# Side-chain replacements in a nanobody against a Bacillus response regulator

Target, a two-component response regulator from Bacillus: MEPTNIPYNSNIIIWSDQPIYRAGLKQILEAKLDRKIQDVSTYNELESTLLEKGLDNVSHILLIDYETIEGRNFLLSSLKDNYSLKIIALSNKSLQEDVFSAMDEYDIDVYLLKNIEINKLMCVLETIEDPGVAFFHTDFTSSKLDNTKDNLDRLKIYEHNTGRPDGLLTNKEWDILEGLGKGYSNQQLTETFELSDKTIKNHVSSILKKLEVKDRLNAVLKALKKGWIKID

Starting nanobody: EVQLVESGGGVVQPGGSLRLSCAASGFTFSLYFMSWVRQAPGKGPEWVSRISGPAGVAYYADSVKGRFTISRDNSKNTLYLQMNSLRPEDTALYYCARWRNAYNTILSSSQGTLVTVSS

The site comprised two helical stretches of the target, Tyr43 to Leu51 and Phe74 to Asn82, plus the following loop at Tyr83 and Ser84. Nanobody residues 31 to 33 and 100 to 102 gathered mainly around the second stretch, while 52 and 54 met the first. Numbering runs sequentially along each chain, with no antibody scheme. All structures and binding effects here were inferred by computation, not measured.

Each mutant was built from the incumbent, the best design so far, and compared with it. Replacements were always in the nanobody.

## The loops around target Asp81 and Asn82

Introducing Asn101 to Thr and Ile106 to Phe gave a large decline in predicted binding. Asn101 had hydrogen-bonded to the backbone of target Asp81 and Asn82, while Ile106 had no steady partner. The mutant could not be placed reliably on the target. Threonine branches close to the main chain and may have disturbed those bonds.

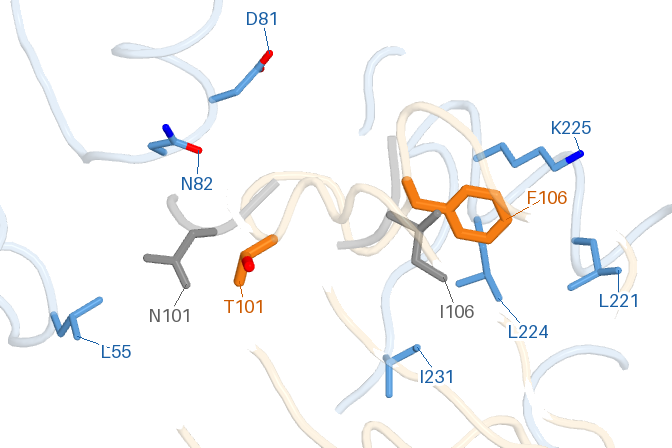
Asn101 to Thr and Ile106 to Phe, with old side chains gray, new ones orange, and target residues, including Asp81, Asn82 and Leu221, blue. The close-ups each come from a single predicted structure, whose polar contacts are dashed; the description keeps to bonds found in a majority of the models.

The interface after Asn101 to Leu, Ile106 to Val and Ser108 to Thr was predicted to be far less stable, and its geometry was uncertain. Of the three original residues, only Asn101 had steadily touched the target. Leucine is about the size of asparagine, but its side chain cannot hydrogen-bond, which made the missing amide a reasonable suspect.

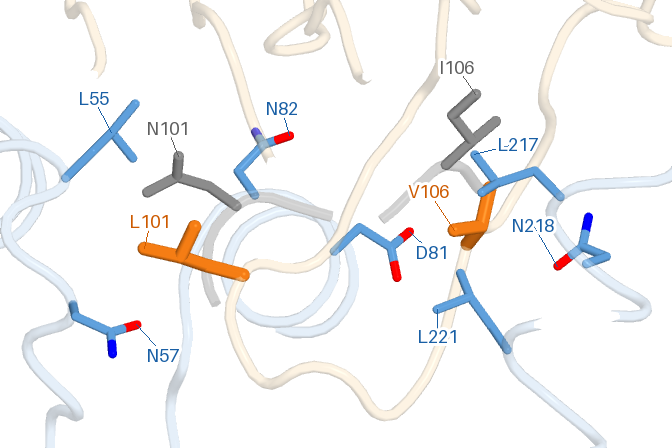
Asn101 to Leu and Ile106 to Val, with target Asp81, Asn82, Leu217 and Leu221.

The replacements Leu31 to Ile and Tyr59 to Arg sharply reduced computed affinity. Leu31 had nestled against a hydrophobic cluster of target Tyr43, Phe74 and Leu75, whereas Tyr59 had made no consistent contact. No dependable complex emerged. The cluster may be sensitive to side-chain shape, although the added charge could also have mattered.

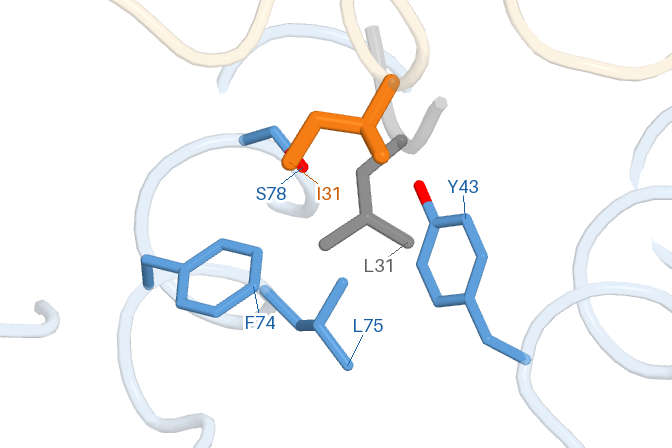
Leu31 to Ile beside target Tyr43, Phe74, Leu75 and Ser78.

In terms of predicted binding, Tyr32 to Asp, Tyr59 to Leu and Arg100 to Tyr made the nanobody far inferior to the incumbent. Tyr32 had rested on target Ser78 and Asp81, and Arg100 had formed a salt bridge with that same aspartate. The new contacts were unresolved, but removing a positive charge and adding a negative one beside a carboxylate was probably unfavorable.

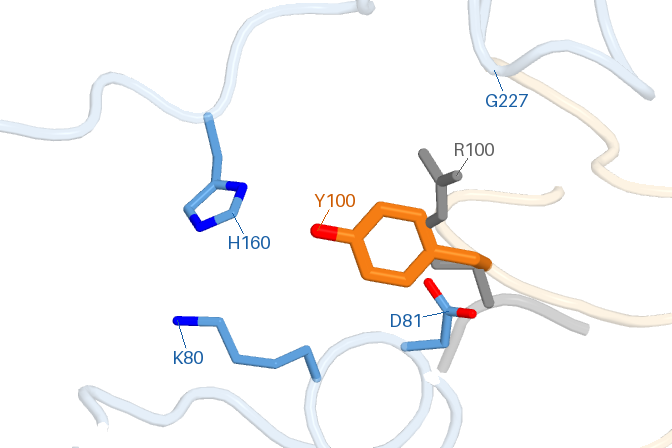
Arg100 to Tyr with target Lys80 and Asp81.

With Leu31 to Phe, Tyr32 to Thr and Asn104 to Leu, the nanobody ranked far below the incumbent in expected binding and had no convincing placement. Asn104 had lacked a steady contact, so the likelier trouble lay at 31 and 32, where a bulkier and a smaller side chain replaced two that had fitted against the target helix.

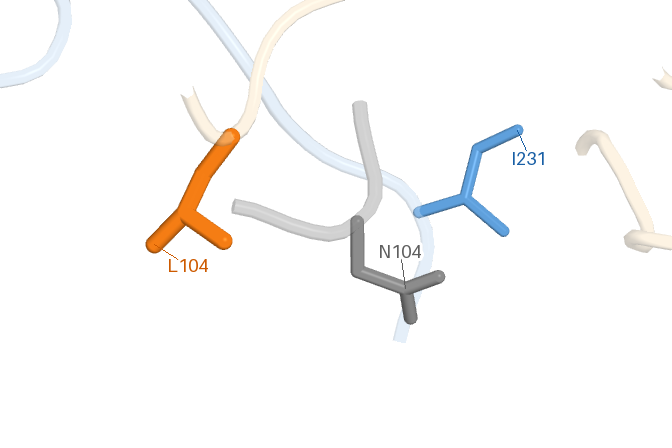
Asn104 to Leu with target Ile231.

## Contacts near target Leu51, Asp81 and Tyr83

Putting in Ala55 to Leu and Ile106 to Phe brought a steep drop in modelled binding. Ala55 had only grazed target Leu51, and Ile106 had held no lasting contact. With no trustworthy structure for the mutant, the contacts did not explain the loss or show which replacement caused it.

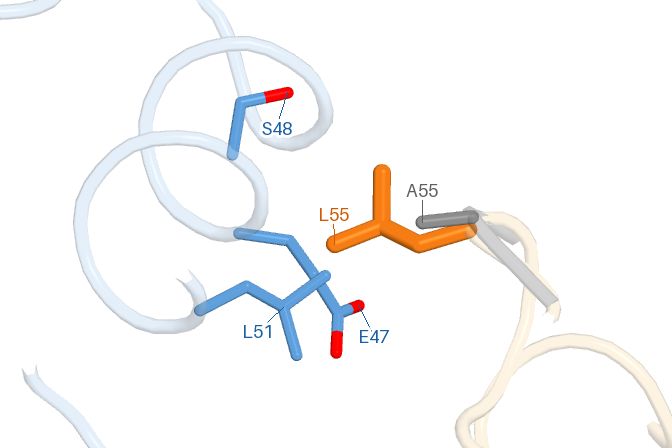
Ala55 to Leu beside target Glu47, Ser48 and Leu51.

After Tyr103 to His and Leu107 to Arg, the computed interface was less stable, with no clear binding orientation. Tyr103 had no regular partner, but Leu107 had leaned on target Asp81. Arginine might seem a natural match for that acid, yet nanobody Arg100 already paired with it, and a second long cation may have been hard to accommodate.

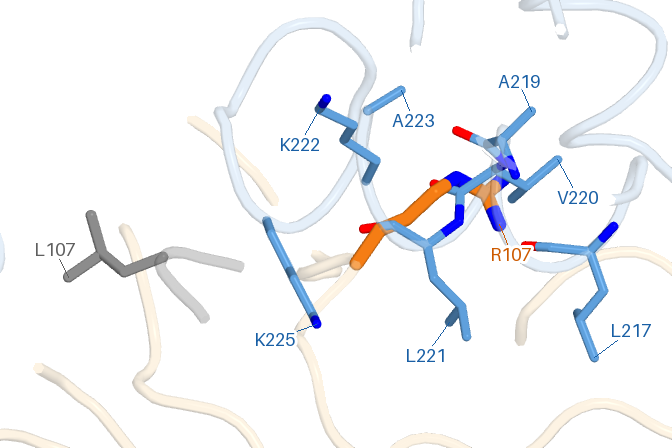
Leu107 to Arg with target Leu217, Val220, Leu221 and Lys225.

The pair Phe33 to Val and Leu107 to Arg greatly lowered predicted affinity. Phe33 had lain against target Asn82 and Tyr83 and made a backbone hydrogen bond to the former. The mutant's contacts could not be assigned, but valine probably could not cover the surface that the ring had.

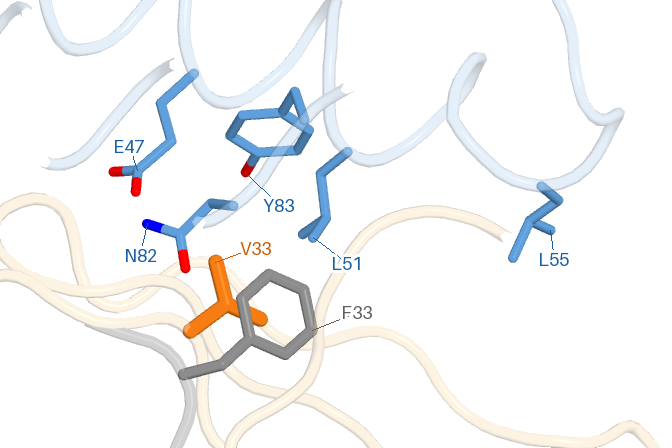
Phe33 to Val with target Leu51, Asn82 and Tyr83.

## The loop facing target Glu47

For binding the target, Pro54 to Trp and Ala55 to Val were predicted to make the nanobody superior to the incumbent. Pro54 had simply rested on target Glu47. Trp54 packed against and hydrogen-bonded to target Asn44, while Val55 reached target Glu47, Ser48 and Leu51. Both positions also made backbone hydrogen bonds to target Glu47. Elsewhere, Leu31 gained a backbone hydrogen bond to target Ser78, and Tyr32 lost touch with target Asp81.

Proline lacks a backbone NH, so replacing it may have helped the loop engage the glutamate, while valine offered more packing surface than alanine. Both replacements were carried forward.

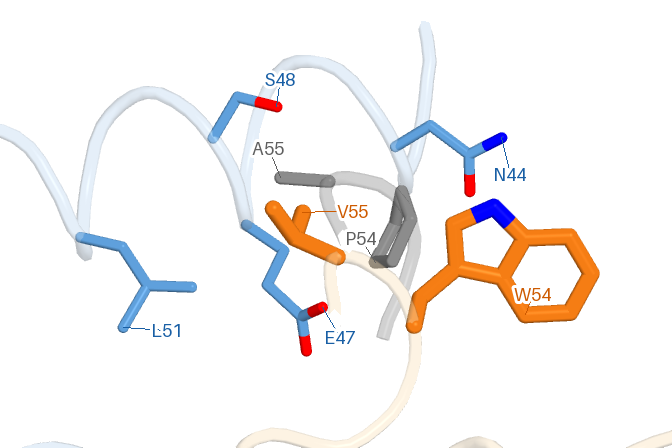
Pro54 to Trp and Ala55 to Val with target Asn44, Glu47, Ser48 and Leu51.

## Across both target helices

Carrying Tyr32 to Asp and Asn101 to Asp, the nanobody fell far below the new incumbent in predicted binding. Tyr32 had touched target Ser78, and Asn101 had bonded to the backbone of target Asp81 and Asn82. No reliable arrangement was found, plausibly because two new carboxylates were repelled by the target's aspartate.

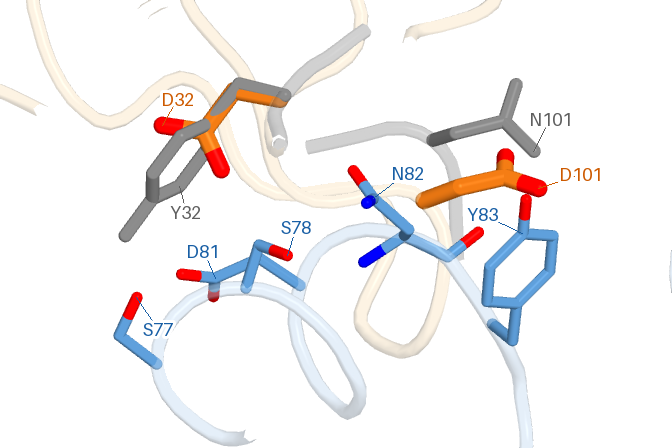
Tyr32 to Asp and Asn101 to Asp with target Ser78, Asp81 and Asn82.

Introducing Leu31 to Asp, Asn101 to Tyr and Ile106 to Met produced a large decline in expected binding and left the complex undefined. In the incumbent, Ile106 lay against target Leu217 and Leu221, so all three positions had contacts to lose. A charge facing the hydrophobic cluster and a bulky ring at the backbone-binding position 101 were both plausible liabilities.

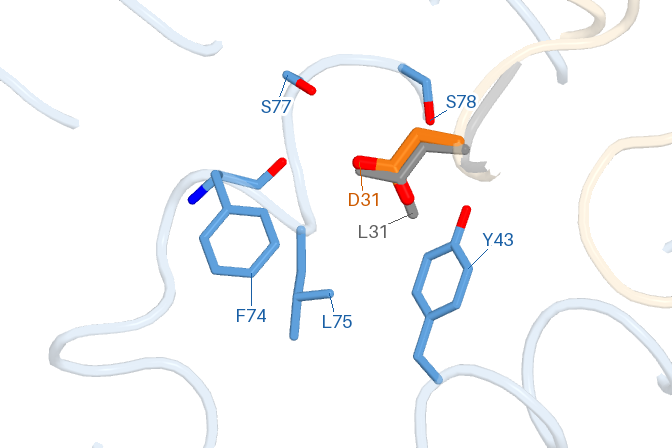
Leu31 to Asp beside target Tyr43, Phe74 and Leu75.

The modelled interface after Tyr32 to Ser, Val55 to Asn and Leu107 to Asn was much less stable. Tyr32 had packed against target Ser78, Val55 against target Glu47, Ser48 and Leu51, and Leu107 against target Asp81. Small polar groups presumably supplied less packing, though the mutant's structure was too uncertain to confirm that.

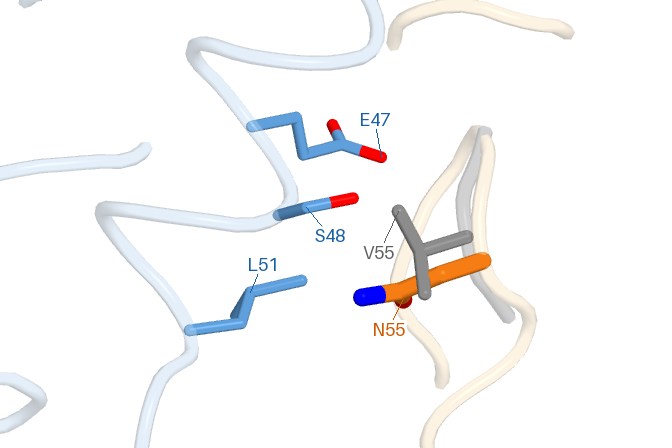
Val55 to Asn with target Glu47, Ser48 and Leu51.

The replacements Val55 to Tyr and Arg100 to Lys strongly reduced predicted affinity, leaving no credible bound structure. Tyrosine may have been too large for valine's place against the helix. Lysine kept the charge but lacked the forked guanidinium group with which Arg100 had engaged target Asp81. Either could have been responsible.

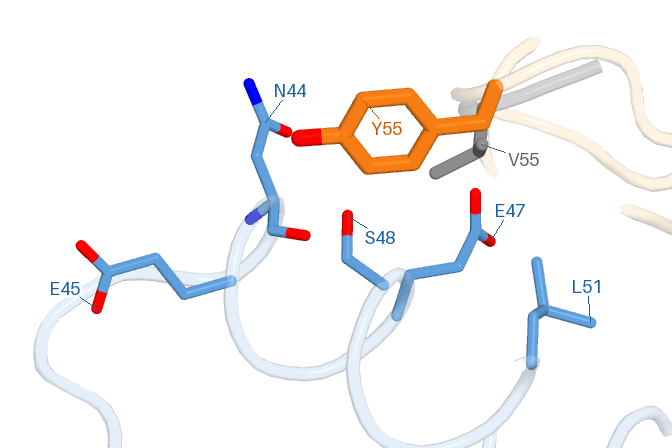
Val55 to Tyr with target Asn44, Glu47, Ser48 and Leu51.

## Packing near target Ser78 and Tyr43

In terms of computed binding, Tyr32 to Trp and Tyr103 to Lys made the nanobody better than the incumbent. Tyr32 had touched only target Ser78, whereas Trp32 spanned target Ser77, Ser78 and Asp81. Tyr103 had brushed target Lys80, and Lys103 found no steady partner. The nanobody shifted, and Leu107 came away from target Asp81. The broader ring was a plausible source of the gain, but it was not tested alone. Both replacements were kept.

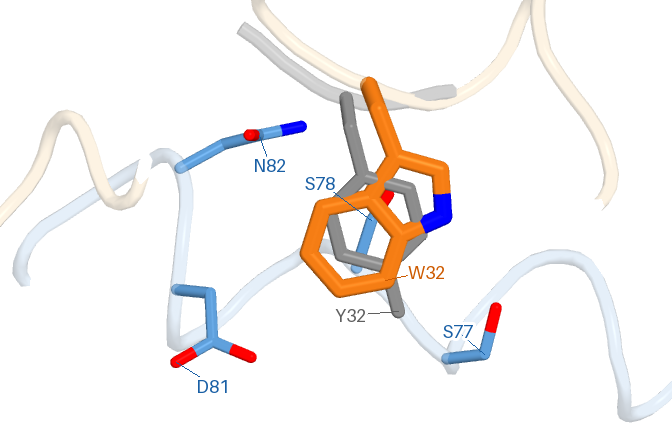
Tyr32 to Trp with target Ser77, Ser78, Asp81 and Asn82.

With Leu31 to Tyr and Gly56 to Gln, the nanobody ranked below the incumbent in predicted binding. Tyr31 retained leucine's contacts with target Tyr43, Phe74 and Leu75 and its backbone hydrogen bonds to target Ser78 and Asn82. Gln56 lost only glycine's glancing contact with target Glu47. These small differences did not explain the decline.

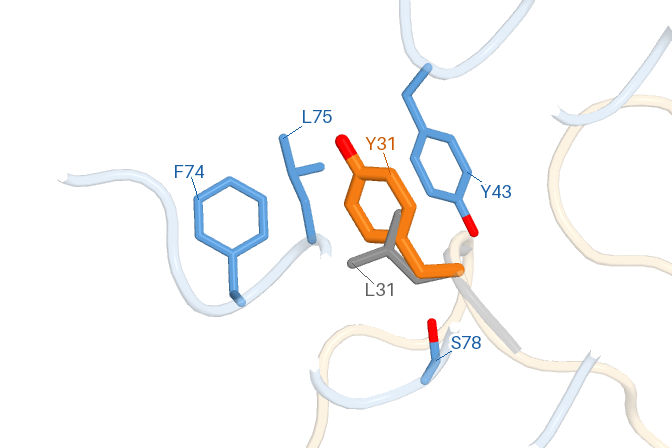
Leu31 to Tyr with target Tyr43, Phe74, Leu75 and Ser78.

Introducing Trp32 to Tyr, Trp54 to Gln and Val55 to Leu gave an improvement in predicted binding. Tyr32 gave up target Ser77 but held Ser78 and Asp81. Gln54 packed against target Tyr43 instead of Asn44, while Leu55 picked up target Asn44 alongside Glu47 and Ser48. Both backbone hydrogen bonds to target Glu47 survived. The nanobody shifted again, returning Leu107 to target Asp81. The benefit may have come from the overall fit, and this mutant became the incumbent.

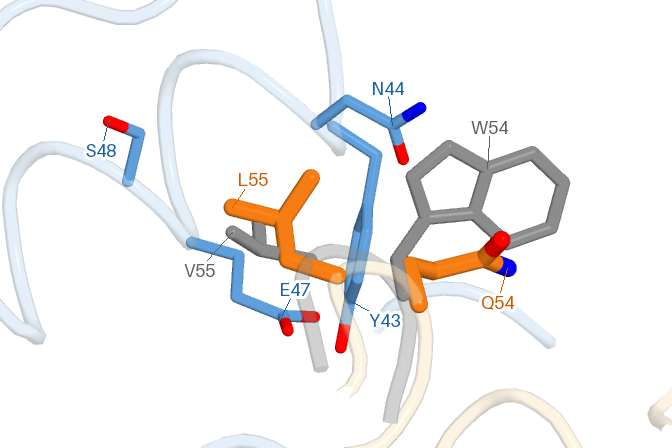
Trp54 to Gln and Val55 to Leu with target Tyr43, Asn44, Glu47 and Ser48.

## The whole interface

That mutant was the best overall: EVQLVESGGGVVQPGGSLRLSCAASGFTFSLYFMSWVRQAPGKGPEWVSRISGQLGVAYYADSVKGRFTISRDNSKNTLYLQMNSLRPEDTALYYCARWRNAKNTILSSSQGTLVTVSS

It differed from the start by Pro54 to Gln, Ala55 to Leu and Tyr103 to Lys. It was predicted to bind far better, with moderate confidence in the modelled interface.

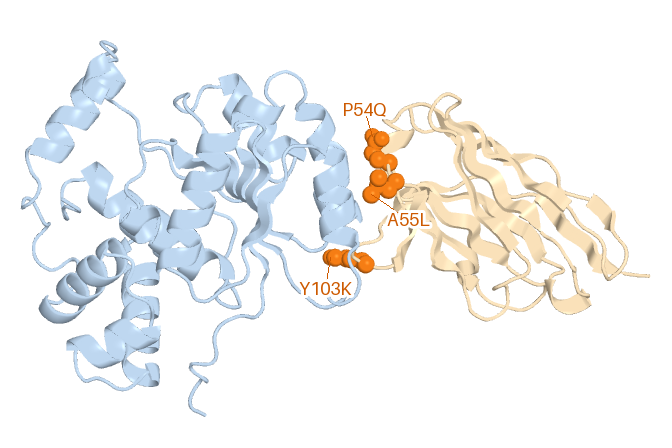
The final complex, with the target pale blue, the nanobody pale orange, and side chains that differ from the start as orange spheres.

The predictions favored a nanobody with leucine at 31 against the target's hydrophobic cluster, an aromatic ring at 32 over target Ser78, and phenylalanine at 33 by target Tyr83. They also favored keeping Arg100 paired with target Asp81, Leu107 nearby, and Asn101 and Ala102 bonded to the target backbone.

At 54 and 55, the preferred designs made backbone hydrogen bonds to target Glu47, with glutamine or tryptophan in place of proline, followed by a medium aliphatic side chain. Leu55 appeared in both a poor mutant and the best one, so its context mattered.

The predictions disfavored combinations that put acids near target Asp81, shrank the rings at 32 or 33, placed asparagine or tyrosine at 55, or replaced Leu31, Arg100, Asn101, Ile106 or Leu107. Because every mutant carried several replacements, each single-position preference remained an inference.